A binder for this site on the Rap1a immunity protein domain-containing protein from Gammaproteobacteria faced mixed chemistry. Greasy side chains lay among lysines, acids and polar groups, and covering the former risked stranding the latter away from water.

Target sequence: MKVSKVILIVGMFFLFTNQVNALSVSNYKKLKKDDFSILKTHVNGVGQGIGWGNTLVENRLKQKLYCSPQKIALNAGNFITIIDTEIESGNWENTDPIELILIIGLEKTFPCE

Starting minibinder, 93 residues: SEYLDADELLDAFLSAVDRKGLKVDEDLEEKLEDVMEAVLKSKNHEEFSDVVAKKTKKIDDEYVKLFLQNYLFDFPEEGEDGVYFPKKEVLSA

The predicted pose of the binder on its target:
């Protein structure tokens, strides 16, 4: 294979993969089955990011999206359980992003006041 | 054995929750025992995850529930016939 063809193939691959996609319900279930460690790492990263966002919103707007207990640090097991509970409700489609599902699930699980 | 049974997993968790200063009464301990028995029957990570979500719903103590969910996800290994909790990792944690 000529060097310029390899560069074109790699370049075209980057064009098709430059989009950042949220993790769909269907792909979440696939990762849980096929790559549990990767799922835990992804969901924990998303959940911790949402948690810092919640802190920042509180500092700037004096309101929180959700109110988890301050003495317990949430991590992957909590986030996966919240996602699974929300998916079980039947209100979500296989194409829906688990990142949004986690936000909604956190609000339902830890209501403020 | 290399892996914890339900009673051993429960005892390990009760020690961990005690170190966190969380309290477990007799009713809660019974629910925890049910959780440990159920998760050890899981065939794979997908079933394990669903069992944790389903069984921890019965736990009213929010701090123990949240700690349990994290605890159970830290250690499990998937084998050919099920999900297992290795003694070395759990008891050294």

All structures and binding effects here were computed, and none is an experimental finding. Every swap was made in the binder, whose third and fourth helices faced the target.

## Trial 1: positions 63 and 73

Y to L at position 63 came with F to K at 73, and in a word, the prediction was worse, by a wide margin. Binder F73 had rested against target F36, G77 and I80. The pose changed, with the lysine meeting target I72 instead and L63 finding no lasting partner. That greasy patch probably suited a charge poorly.

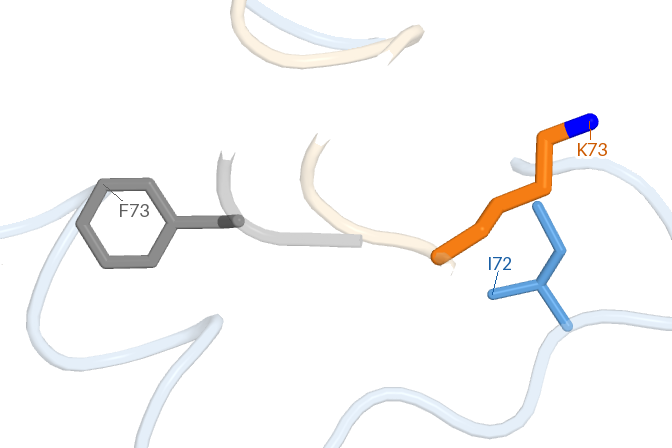
F to K at 73 near target I72, with the old binder laid onto the new pose (old side chain gray, new orange, target residues blue). Here and below, any dashes link polar atoms that lie close in one sampled model; the text follows the consensus of the predictions, so the two can differ.

## Trial 2: positions 53, 62 and 73

With A to E at position 53, E to D at 62 and F to N at 73, predicted binding was badly impaired. No reliable placement emerged. Asparagine plausibly made a poor substitute for the binder's ring against target F36 and I80.

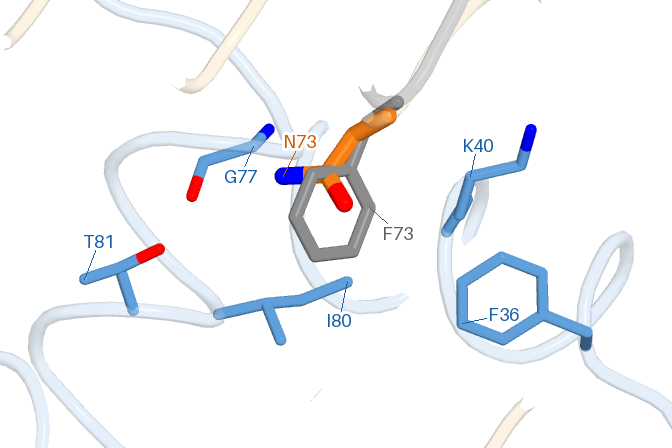
F to N at 73, overlaid on the earlier pose, with target F36, G77 and I80.

## Trial 3: positions 69 and 73

The variant with Q to D at position 69 and F to Q at 73 was expected to bind far less tightly than the running best. Its pose was uncertain. Binder Q69 had hydrogen-bonded to target N78 and leaned on T81, and aspartate may have been too short for that.

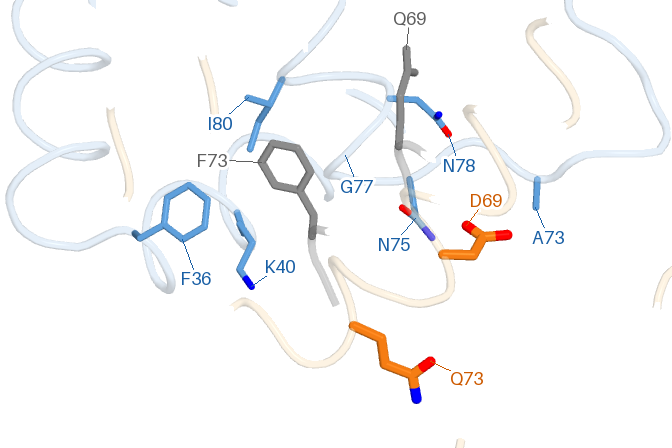
F to Q at 73 and Q to D at 69, overlaid on the earlier pose, with target F36 and N78.

## Trial 4: positions 62, 66 and 69

E to L at position 62, L to Y at 66 and Q to R at 69 were together computed to be highly unfavorable for binding. Binder L66 had nestled among target P69, I72, L74 and F110. Tyrosine perhaps overfilled that space, though no dependable pose showed it.

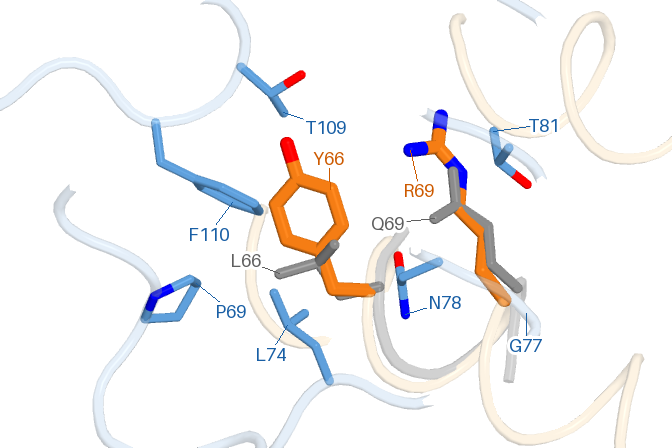
L to Y at 66 and Q to R at 69, with target L74, N78 and F110.

## Trial 5: positions 45, 52 and 57

Given H to Y at position 45, V to Y at 52 and K to H at 57, the binder was predicted to bind much less readily. Binder H45 had touched target F36, while V52 and K57 only grazed target T81 and T85, respectively. With the new pose unresolved, the cause stayed unclear.

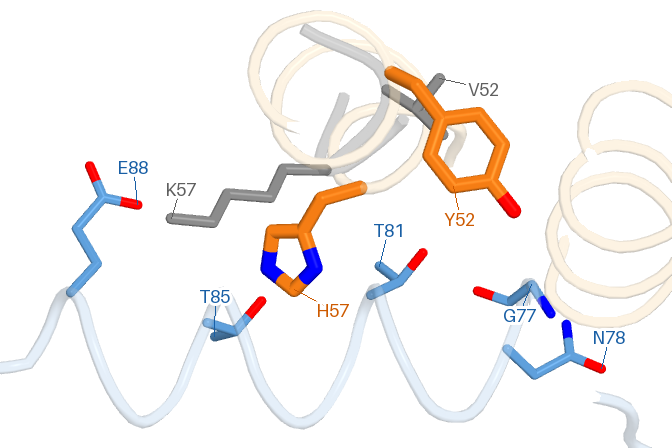
V to Y at 52 and K to H at 57, with target T81, T85 and E88.

## Trial 6: positions 66 and 69

For L to A at position 66 with Q to R at 69, the modelled verdict was much worse. No trustworthy pose appeared. Alanine presumably left a gap beside target L74 and F110, while arginine replaced the amide that had paired with target N78.

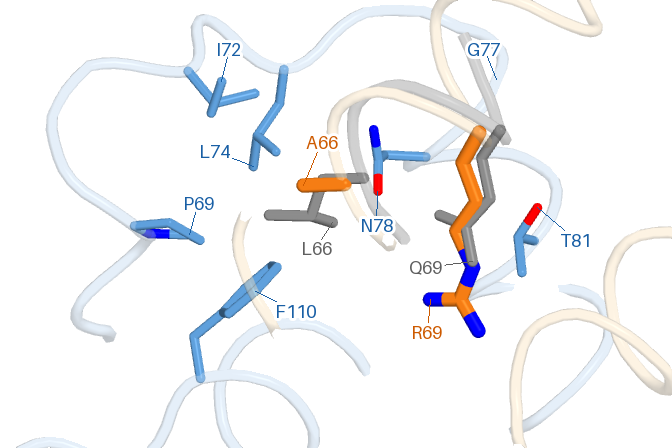
L to A at 66 and Q to R at 69, with target L74, N78 and F110.

## Trial 7: positions 45 and 69

Under H to V at position 45 and Q to H at 69, computed binding suffered greatly. Binder V45 still touched target F36. H69 kept target T81 but lost the hydrogen bond to N78, and binder N70 lost its bonds to the backbone of target G77 and N78 while gaining one with N75. Glutamine may have steadied this polar network.

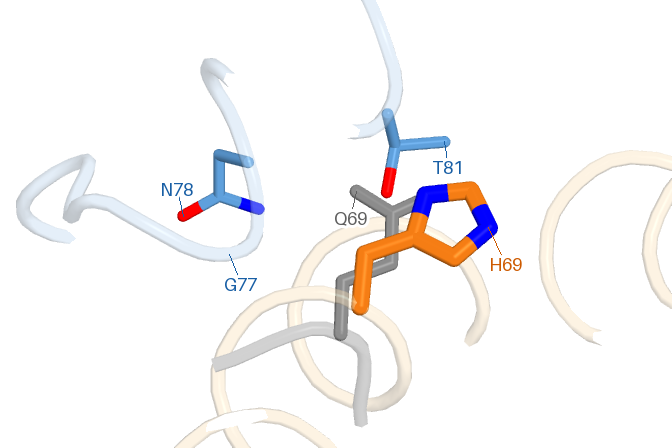
Q to H at 69, with target G77, N78 and T81.

## Trial 8: positions 50, 69 and 73

A variant combining D to E at position 50, Q to K at 69 and F to M at 73 was predicted to bind far more weakly. It had no convincing pose. Binder position 50 stayed acidic despite nearby target D84, lysine could not accept hydrogen bonds as glutamine could, and methionine was floppier than phenylalanine.

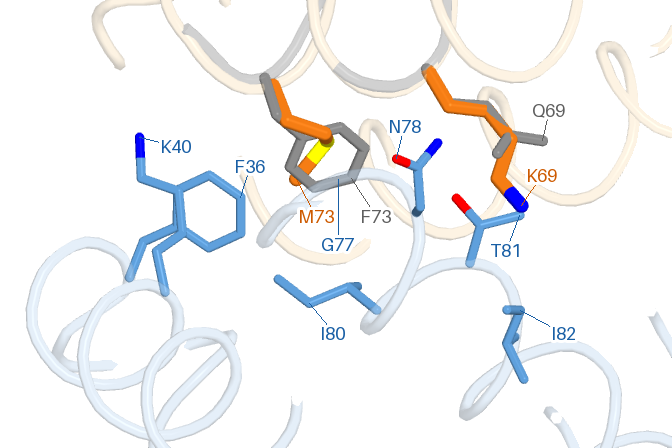
F to M at 73 and Q to K at 69, overlaid on the earlier pose, with target F36 and N78.

## Trial 9: positions 20, 49 and 63

K to Q at position 20, S to A at 49 and Y to D at 63 were favorable for predicted binding, and this design became the running best. Binder D63 formed a salt bridge with target K71 and stayed against I72. Q20 brushed the same residues without the old positive charge. A49 gave up hydrogen bonds to target K32 and D84 but still touched K32. Better charge matching near target K71 was a plausible explanation, though no swap was isolated.

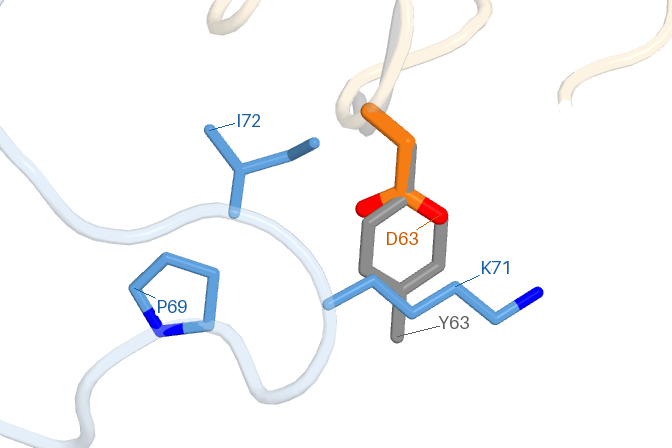
Y to D at 63, with target P69, K71 and I72.

## Trial 10: positions 46, 63 and 66

After E to D at position 46, D to E at 63 and L to I at 66, the binder was expected to bind less readily. Binder D46 gained a salt bridge to target K32, but E63 lost the one to K71, and I66 no longer pressed its side chain against target N78. Shape seemingly mattered even between similar residues.

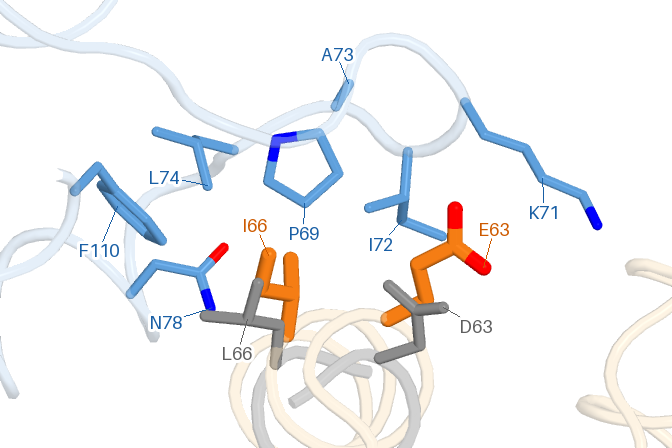
L to I at 66 and D to E at 63, with target K71, L74 and N78.

## Trial 11: positions 46 and 66

The forecast for E to R at position 46 with L to Y at 66 came down to far worse. Binder Y66 left target P69, I72 and L74, lying against T109 and F110, which suggested a poor fit. R46 also brought positive charge to target K32 and K33.

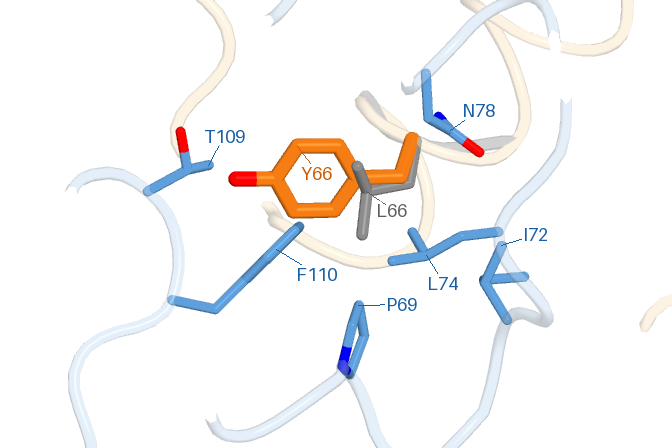
L to Y at 66, with target P69, I72, L74, T109 and F110.

## Trial 12: positions 46 and 49

Modelled binding was impaired by E to M at position 46 with A to V at 49. Binder M46 reached target K33 as well as K32, and V49 added target F36 and I80. The extra contacts did not explain the decline, though removing an acid beside lysines may have contributed.

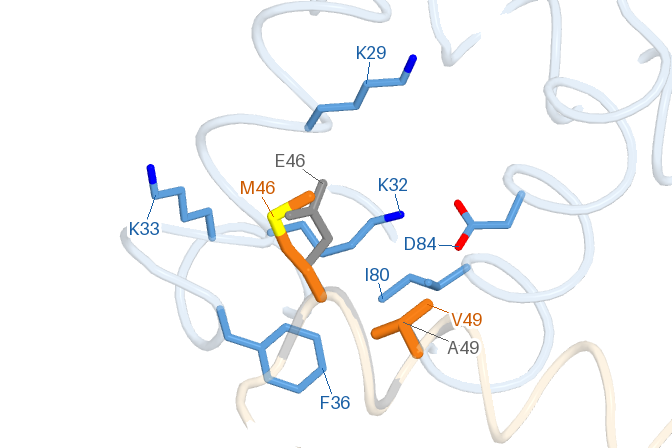
A to V at 49 and E to M at 46, with target K32, K33, F36 and I80.

## Trial 13: positions 62 and 70

The variant with E to Q at position 62 and N to R at 70 was expected to bind about as well as the running best, and was not kept. Binder Q62 settled against target F110. R70 retained a hydrogen bond to the backbone of target A73 but lost those to G77 and N78, so asparagine's full network appeared dispensable here.

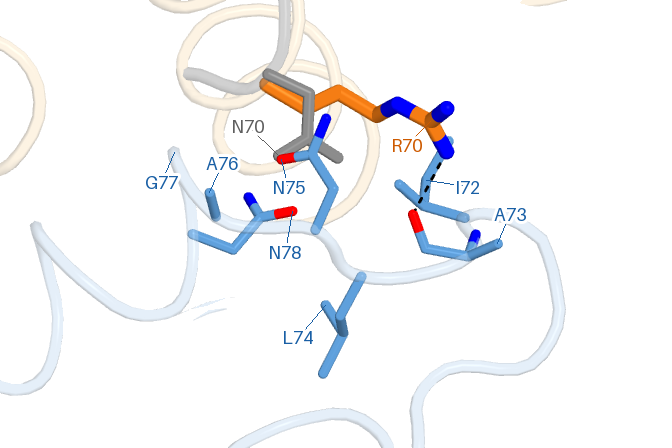
N to R at 70, with target A73, G77 and N78.

## Trial 14: positions 40 and 76

L to A at position 40 and P to V at 76 were computed to favor binding, giving a new running best. Binder position 40, in the second helix, had no lasting target contact either way. In a binder loop, V76 rested on target F36, which proline had only skimmed, and binder F48 joined it. Fuller burial of that ring probably helped, although an indirect effect of A40 remained possible.

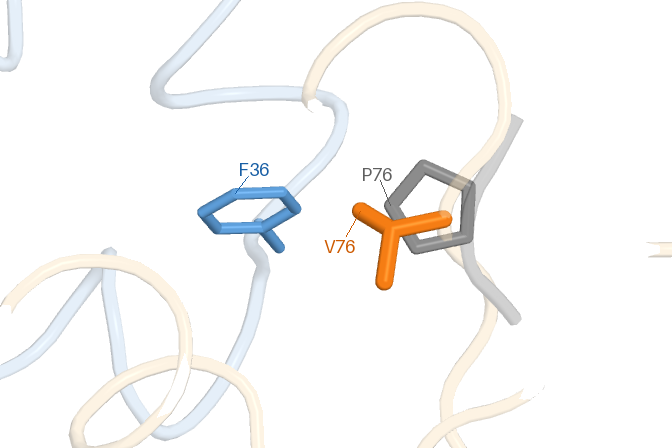
P to V at 76, with target F36.

## Trial 15: positions 20 and 73

With Q to L at position 20 and F to V at 73, the binder was predicted to bind much as before, and neither swap was kept. Binder L20 had no stable partner. V73 lost target I80 but kept F36, G77 and the backbone hydrogen bond to K40. A compact, branched hydrophobe apparently sufficed in this setting.

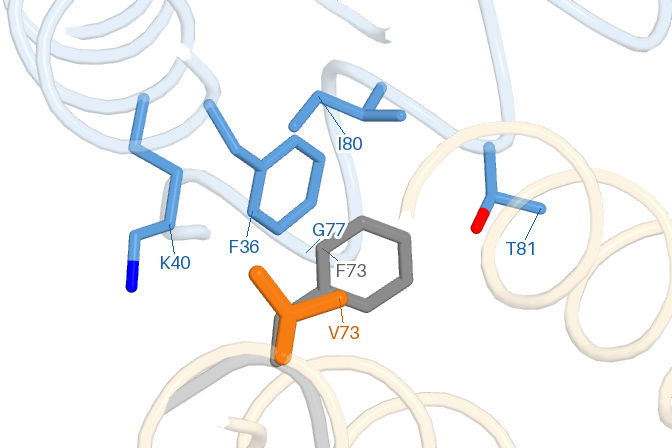
F to V at 73, with target F36, K40, G77 and I80.

## Trial 16: positions 69 and 73

Q to L at position 69 with F to A at 73 earned a prediction of much worse. The pose could not be established. Leucine's side chain could not hydrogen-bond to target N78, and alanine offered little to cover target F36.

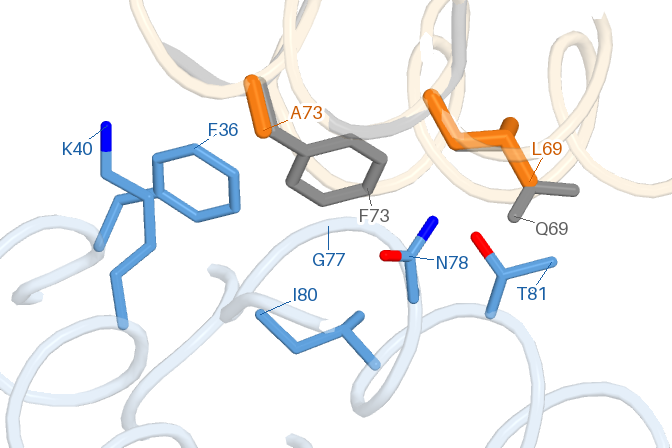
Q to L at 69 and F to A at 73, overlaid on the earlier pose, with target F36 and N78.

## The resulting design

The overall best came from trial 14. It carried K to Q at 20, L to A at 40, S to A at 49, Y to D at 63 and P to V at 76, and was predicted to bind far better than the start, with a confidently modelled interface.

Final sequence: SEYLDADELLDAFLSAVDRQGLKVDEDLEEKLEDVMEAVAKSKNHEEFADVVAKKTKKIDDEDVKLFLQNYLFDFVEEGEDGVYFPKKEVLSA

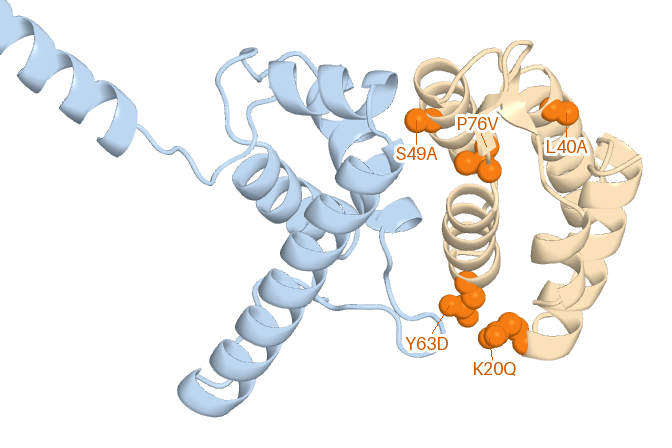
The final complex, target pale blue and binder pale orange, with changed side chains as orange spheres.

## What the target wanted

Since swaps always came in groups, these preferences were inferences. The predictions favored leucine at binder position 66, among target P69, I72, L74 and F110, and glutamine at 69, paired with target N78. They also favored hydrophobic cover for target F36 from binder F48, V76 and F73, with valine tolerated at 73. Binder N70 supplied hydrogen bonds but could give way to arginine.

Near the target's lysines, the predictions favored binder E46, a small A49, a neutral Q20 and D63, although the salt bridge from D63 to target K71 did not persist in the final model. They argued against replacing binder L66 or Q69, removing the acid at 46, or putting polar, long flexible or very small side chains at 73.